Biochemist: The target is the ATP-dependent Clp protease adaptor ClpS from a Phycisphaerales bacterium: MPQDNESMPIDPPSFEESNETATATPELVEPIMDRLPPYAVLLHNDEVTDMLDVIETITDVTPLNRHRAVEVMLEAHMQGVSLVLTTHRELAELYMEQFESKGLTVTIEPAR

The starting nanobody, numbered sequentially along its chain, is: EVQLVESGGGLVQAGGSLRLSCVASGIIISEHVMAWYRQPPGNERDWVATIYGDVTLYADSVKGRFTVSRDNAKNTLYLQMNSLEPEDTATYYCWDKNTKIWGQGTLVTVSS

A model of the two together, with the target as the first chain:
């Protein structure tokens, strides 16, 4: 799956989903990744949440390492919003839900 | 009790360089999120750069020209400013995110 034609390697969707699968699932999504628009996952400033908890959430939820998680947290705080990563819509929606379940405000939008 | 004292501002010609210092007391700067902001004449204070641990972040307008660093033995934060432009004219402030304390500022004027 996934995205990934550009600068940094990002986990694609593996996703999954693939296929053999007997009864149900082709969901898969054949990744025609270059034809589907990627989505940006954006973390918004959160004024009083413990910085360490934000960093830990980013590293628990996404494949970002701790250095990138610190950068994302700091950028959101200093500039109001930070790009966490860009991925396919369904995974971006899952990230948004996982961040929101931990009390952080995340939105998604088409990249570009 | 917590004090941040900036120095190193002055008049410099466009294309020049200047290094600002911020001496901190009452905190250990290597344990805090430290930042530089600047306030151009007649404008609001704008974020310039942040350092936390080994992570640095920069505003787009200064990337590649400015470098934030610190000397932990002297408890001093630095901002090295190269390739200065008239738009960099501002009062520069040191800020400690953890205590929310600002320094008093040091004026930088870049002439063309």
């Amino acid at each position: 799956m996934p995205q990934d034609n550009e600068s940094m390697p990002i986990d694609p969707p593996s996703f999954e989903e693939s296929n053999e699968t007997a009864t149900a699932t082709p969901e898969l999504v054949e990744p025609i990744m270059d034809r589907l628009p990627p989505y940006a996952v954006l973390l918004h400033n959160d004024e009083v949440t413990d910085m360490l908890d934000v960093i830990e959430t980013i590293t628990d939820v996404t494949p970002l390492n701790r250095h990138r998680a610190v950068e994302v947290m700091l950028e959101a705080h200093m500039q109001g919003v930070s790009l966490v990563l860009t991925t396919h819509r369904e995974l971006a929606e899952l990230y948004m839900e996982q961040f929101e379940s931990k009390g952080l405000t995340v939105t998604i939008e088409p990249a570009r | 009790e917590v004090q941040l004292v900036e120095s190193g501002g002055g008049l410099v010609q466009a294309g020049g360089s200047l290094r600002l210092s911020c001496v901190a007391s009452g905190i250990i700067i290597s344990e805090h999120v430290m930042a530089w902001y600047r306030q151009p004449p007649g404008n609001e204070r704008d974020w310039v750069a942040t350092i936390y641990g080994d992570v640095t972040l920069y505003a787009d307008s200064v990337k590649g020209r400015f470098t934030v660093s610190r000397d932990n033995a002297k408890n001093t934060l630095y901002l090295q400013m190269n390739s200065l432009e008239p738009e960099d004219t501002a009062t520069y402030y040191c800020w400690d995110k953890n205590t929310k304390i600002w320094g008093q500022g040091t004026l930088v004027t870049v002439s063309s």

Structural biologist: Every structure and every change in binding here comes from computation, not from laboratory measurement.

Biochemist: What does Y52S/V55P do in the binder's CDR2?

Structural biologist: It is predicted to bind worse than the starting design. The pair removes an aromatic ring and stiffens the backbone, but neither design has a reliable placement on the target, so contacts cannot explain the difference.

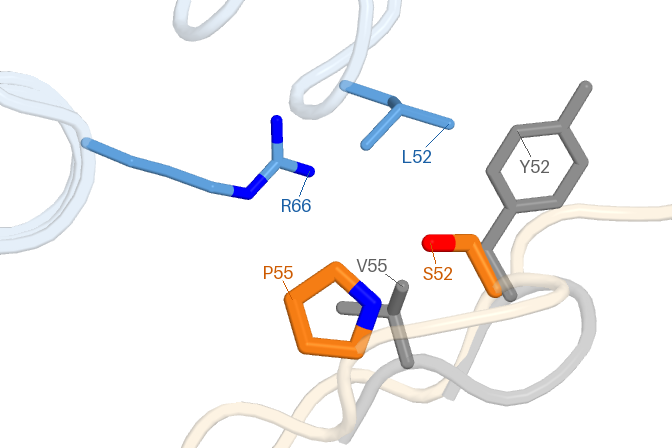
Y52S/V55P near target L52 and R66, with old side chains in gray, new ones in orange and target residues in blue. The close-ups each come from a single predicted structure, whose polar contacts are dashed; the text goes by what most predictions agree on, which may be fewer bonds.

Biochemist: And T50I, also in CDR2?

Structural biologist: That replacement is predicted to be damaging. It trades a hydroxyl for more hydrocarbon, and how the binder docks remains uncertain.

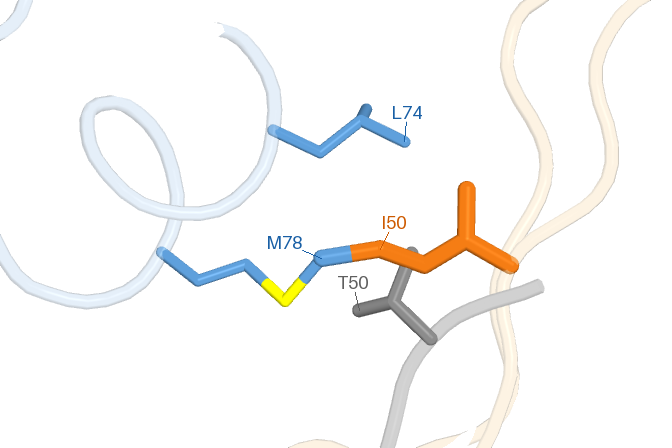
T50I with target L74 and M78.

Biochemist: What about Y52W/L57P/K97R, which spans CDR2 and CDR3?

Structural biologist: Predicted binding is worse. A larger ring, a proline and a different positive side chain arrive together, and without a trustworthy pose I cannot blame any one of them.

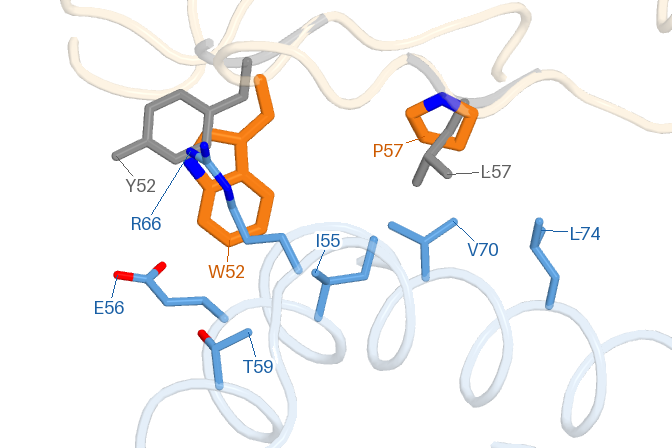
Y52W/L57P with target I55, E56, T59, R66, V70 and L74.

Biochemist: How does L57N/K97R fare?

Structural biologist: It is expected to bind worse than the starting design. Binder position 57 turns polar and 97 stays positive, with no dependable interface to interpret.

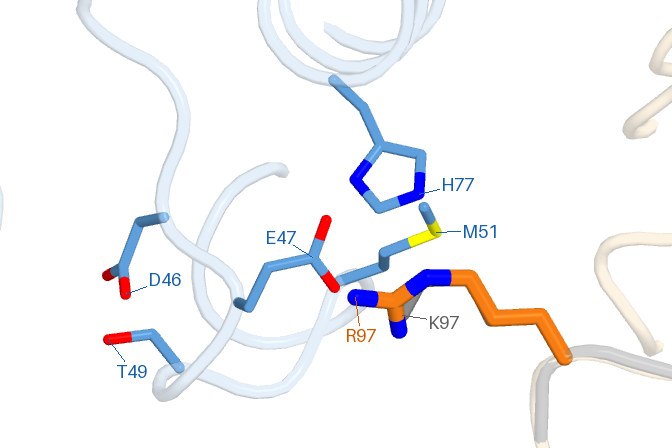
K97R with target D46, E47, T49, M51 and H77.

Biochemist: Suppose V33I in CDR1 is combined with Y52W/V55P.

Structural biologist: V33I/Y52W/V55P is predicted to be damaging. Two side chains grow and a proline enters CDR2, but the placement is unresolved and so is the cause. The starting design remains the current lead.

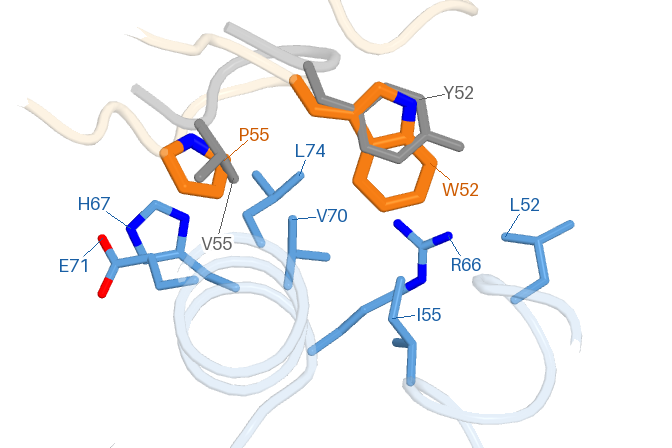
Y52W/V55P with target L52, I55, R66, H67, V70, E71 and L74.

Biochemist: What happens with L57W alone?

Structural biologist: The prediction is for worse binding. Putting a bulky indole in place of leucine yields no clear docking arrangement, so there are no contacts to compare.

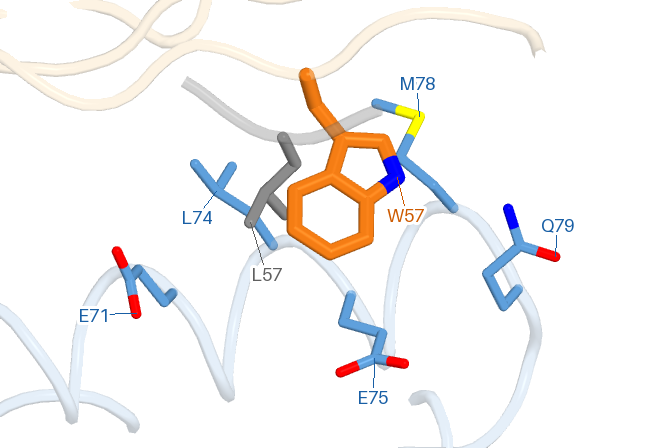
L57W with target E71, L74, E75, M78 and Q79.

Biochemist: And L57V/A59I, both in CDR2?

Structural biologist: This variant is predicted to bind better and becomes the current lead. A well-defined pose appears against a helical part of ClpS. Binder V57 rests against target E71, L74 and E75, while binder I59 only grazes target Q79. A compact valine may suit the leucine and the hydrocarbon stems of the two glutamates, though the replacements come together and neither can take sole credit.

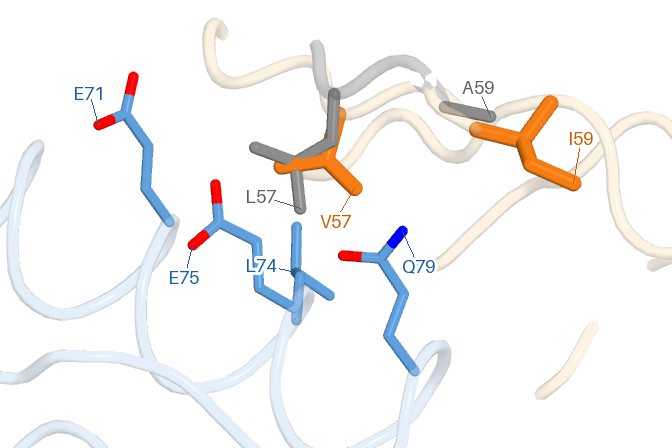
L57V/A59I with target E71, L74, E75 and Q79.

Biochemist: On that background, what does V33I/V55I/K97D do, with one replacement in each CDR?

Structural biologist: It is predicted to be advantageous, and all three are carried forward. Binder residue 33 keeps target M51 and now reaches L74. Binder residue 55 keeps target H67, V70 and E71 and also gains L74, while binder T50 loses its contact with that leucine. At 97, the binder's lysine lay against target M51 and H77; the aspartate gives up M51 but stays against H77 and forms a hydrogen bond to it. Extra hydrophobic coverage and the new polar bond could both contribute.

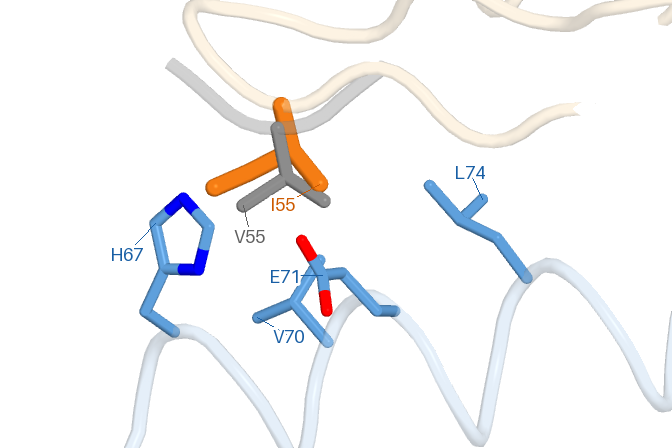
V55I with target H67, V70, E71 and L74.

Biochemist: What about A35R in CDR1?

Structural biologist: That is predicted to be severely damaging. Binder A35 only brushes target M78, and with arginine the pose is no longer reliable. I infer that a long, charged side chain is hard to accommodate beside this methionine, even though the alanine makes so little contact.

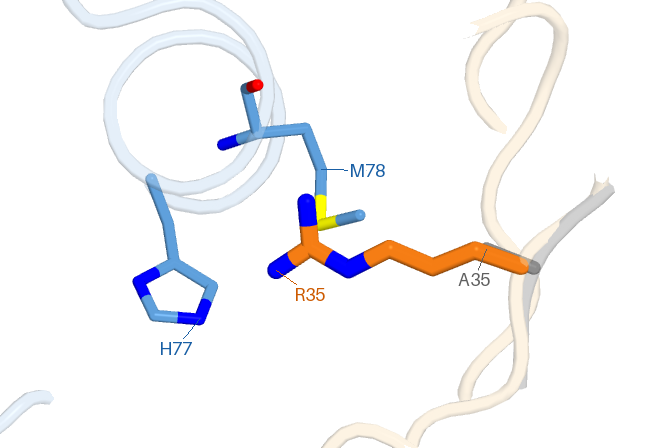
A35R, laid onto the earlier design's pose, with target H77 and M78.

Biochemist: How does Y52G/I55L compare with the current lead?

Structural biologist: It is predicted to bind far worse. Binder Y52 lay against target L74, and binder I55 against H67, V70, E71 and L74; the variant has no settled placement. Glycine removes the ring and loosens the backbone, while leucine reshapes the neighboring contact. This pair cannot separate the two effects.

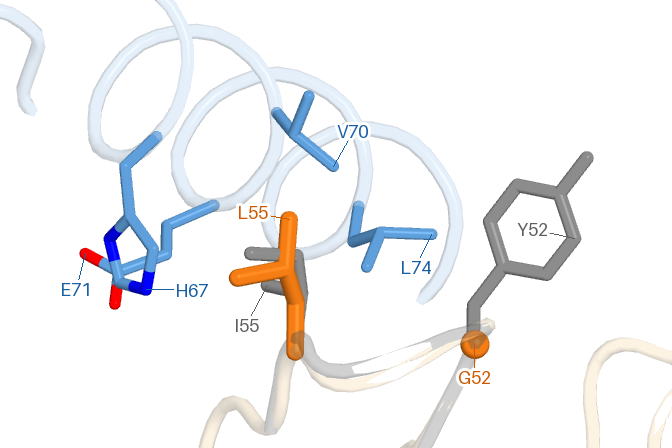
Y52G/I55L, laid onto the earlier design's pose, with target H67, V70, E71 and L74.

Biochemist: Then what does I55L do by itself?

Structural biologist: Predicted binding again falls sharply. The fit against target H67, V70, E71 and L74 gives way to an uncertain pose. Leucine has the same atoms as isoleucine, so shape is the likely issue: isoleucine and valine, which both support a pose here, branch at the beta carbon, and leucine branches farther out. Since this replacement suffices for a large loss, the previous variant says little about glycine at 52.

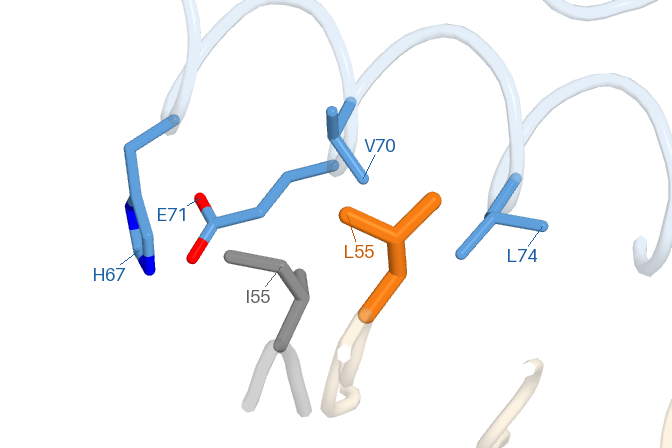
I55L with target H67, V70, E71 and L74.

Biochemist: And I55V/I59A/D97K, which restores three starting residues?

Structural biologist: The combination is predicted to be strongly damaging, although a pose survives. Binder V55 keeps target H67, V70 and E71 but loses L74, which binder T50 touches again. Binder K97 returns to lying against target M51 and H77, without the hydrogen bond. Binder residue 59 skims target Q79 either way. The contacts point toward 55 and 97, but do not apportion the loss.

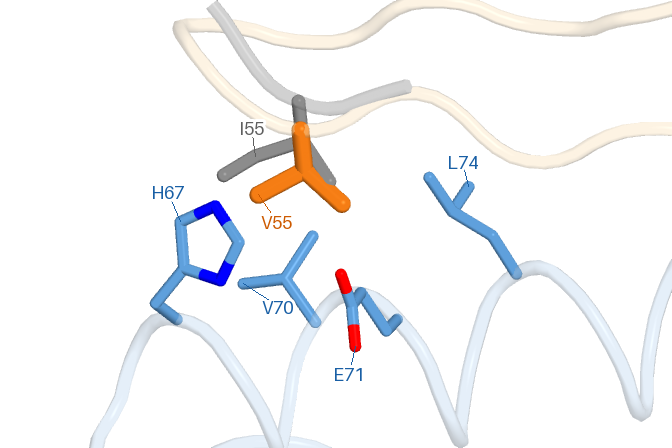
I55V with target H67, V70, E71 and L74.

Biochemist: What does Y52W do alone in the current lead?

Structural biologist: It is predicted to bind better, and this variant becomes the current lead. Tyrosine lay against target L74 only, whereas tryptophan spans the target's I55, V70, M73 and L74. The broader ring probably covers more of this hydrophobic patch. Y52W also appeared in two unfavorable variants of the starting design, each with a CDR2 proline, so a poor combination need not condemn every replacement in it.

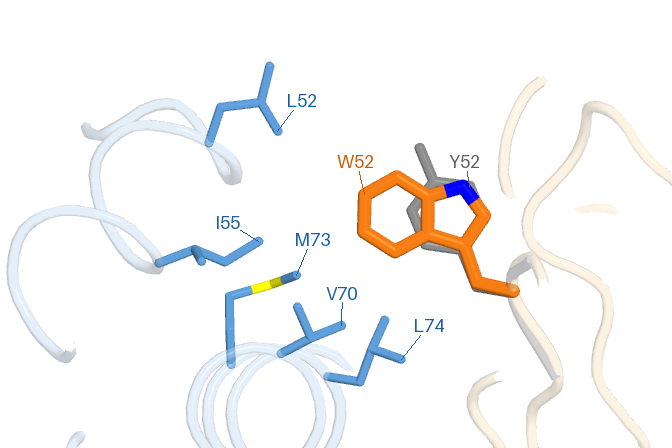
Y52W with target L52, I55, V70, M73 and L74.

Biochemist: What about three neighbors in CDR2, I55N/T56K/V57K?

Structural biologist: Binding is expected to be much worse. Binder I55 and V57 together covered target H67, V70, E71, L74 and E75, with binder T56 just brushing E71, and now the docking is uncertain. Lysines might seem natural partners for those glutamates, but the variant also removes two hydrophobic side chains from around L74. That may outweigh any attraction between charges.

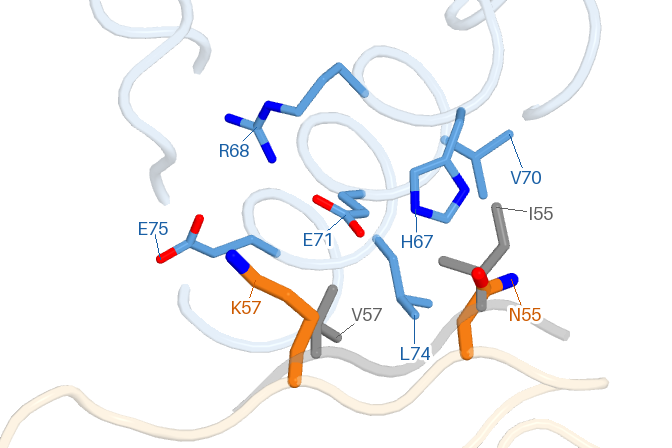
I55N and V57K with target H67, R68, V70, E71, L74 and E75.

Biochemist: And I33S in CDR1?

Structural biologist: A large loss of binding is predicted. Binder I33 nestles against target M51 and L74, while serine loses M51 and makes only glancing contact with L74 and M78. A small polar side chain probably leaves this hydrophobic surface poorly covered.

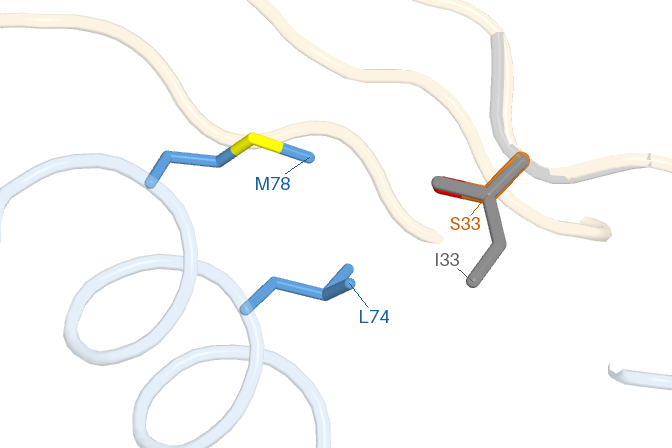
I33S with target L74 and M78.

Biochemist: How about T99N in CDR3?

Structural biologist: It is predicted to be tolerated, with binding about unchanged. Neither threonine nor asparagine makes persistent contact with the target, which fits a neutral exchange of small polar residues. The current lead keeps T99.

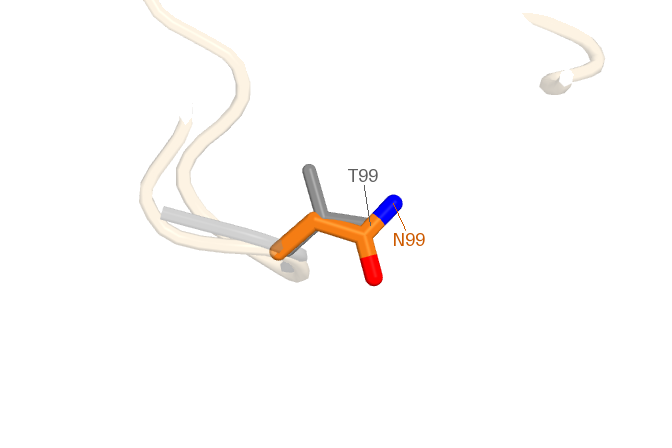
T99N, with no target residue close enough to be drawn.

Biochemist: What is the outcome for T50R/I55L/T56S in CDR2?

Structural biologist: That variant is predicted to bind far worse. In the current lead, binder T50 sits against target M78, binder I55 fits against H67, V70, E71 and L74, and binder T56 grazes E71. No reliable pose remains. Arginine may be awkward beside the methionine, but I55L alone was already enough for a large predicted loss, so the other two replacements cannot be judged.

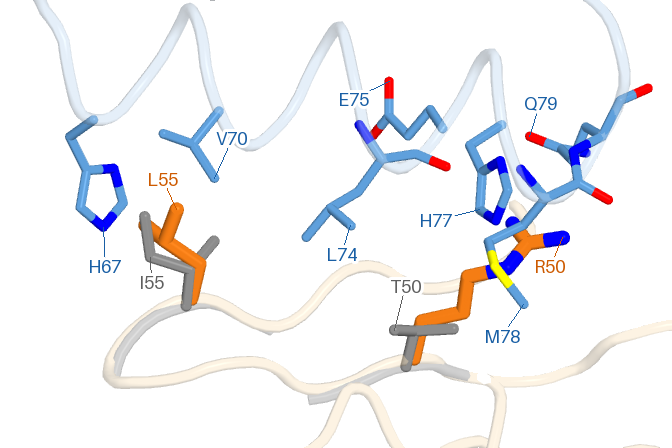
T50R and I55L, laid onto the earlier design's pose, with target H67, V70, L74, E75, H77, M78 and Q79.

Biochemist: And V57W?

Structural biologist: It is predicted to be highly damaging. Binder V57 fits against target E71, L74 and E75, and with tryptophan the placement becomes doubtful. The indole is probably too bulky for this spot, consistent with L57W in the starting design. The ring that suits binder position 52 does not suit 57.

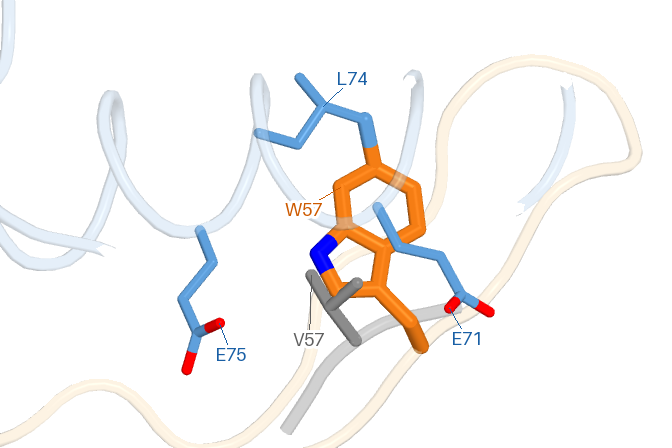
V57W with target E71, L74 and E75.

Biochemist: What does V57A/I59L do?

Structural biologist: It is predicted to bind worse, though the drop is smaller than with V57W. Binder A57 only skims target E71, L74 and E75, where valine made close contact, and binder residue 59 grazes target Q79 as before. Looser packing at 57 is the likelier cause, but the pair does not isolate it.

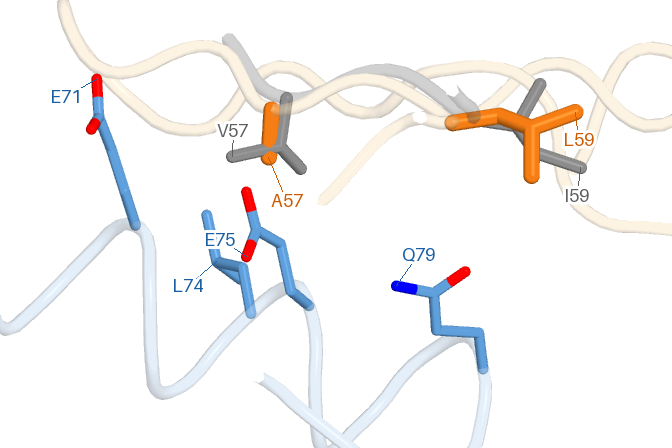
V57A/I59L with target E71, L74, E75 and Q79.

Biochemist: Which design comes out best overall?

Structural biologist: The one carrying V33I/Y52W/V55I/L57V/A59I/K97D. It is predicted to bind far better than the starting design, with a confidently modelled interface, and its sequence is: EVQLVESGGGLVQAGGSLRLSCVASGIIISEHIMAWYRQPPGNERDWVATIWGDITVYIDSVKGRFTVSRDNAKNTLYLQMNSLEPEDTATYYCWDDNTKIWGQGTLVTVSS

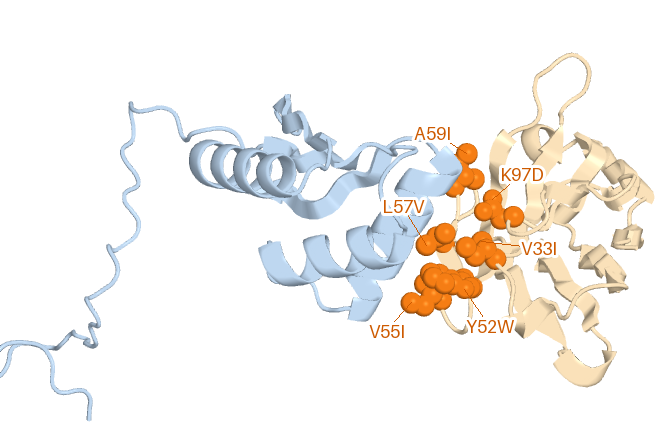
The whole final complex, with the target in pale blue, the binder in pale orange and side chains that differ from the start as orange spheres.

Biochemist: So what does this target want from a binder?

Structural biologist: The predictions favor closely fitted hydrophobic side chains on a helical surface centered on target L74, which binder I33, W52, I55 and V57 all contact. Position 33 favors a nonpolar residue that also reaches target M51, and 52 a broad aromatic ring that extends to the target's I55, V70 and M73. At 55 and 57 the preference is for beta-branched side chains: isoleucine against target H67, V70 and E71, and the smaller valine against E71 and E75.

Binder T50 and the framework residues Y37 and W47 cover target M78, with W47 also meeting Q79, though those two framework residues were never varied. Binder D97 supplies a hydrogen bond to target H77, but its benefit is seen only alongside other replacements. Binder position 59 makes little contact, and 99 accepts asparagine.

The predictions argue against serine at binder position 33, arginine at 35, leucine at 55 and tryptophan at 57. With less certainty, because the evidence comes from combinations, they also disfavor CDR2 prolines, alanine at 57, and polar or charged residues at 55 and 57, even with the target's glutamates close by.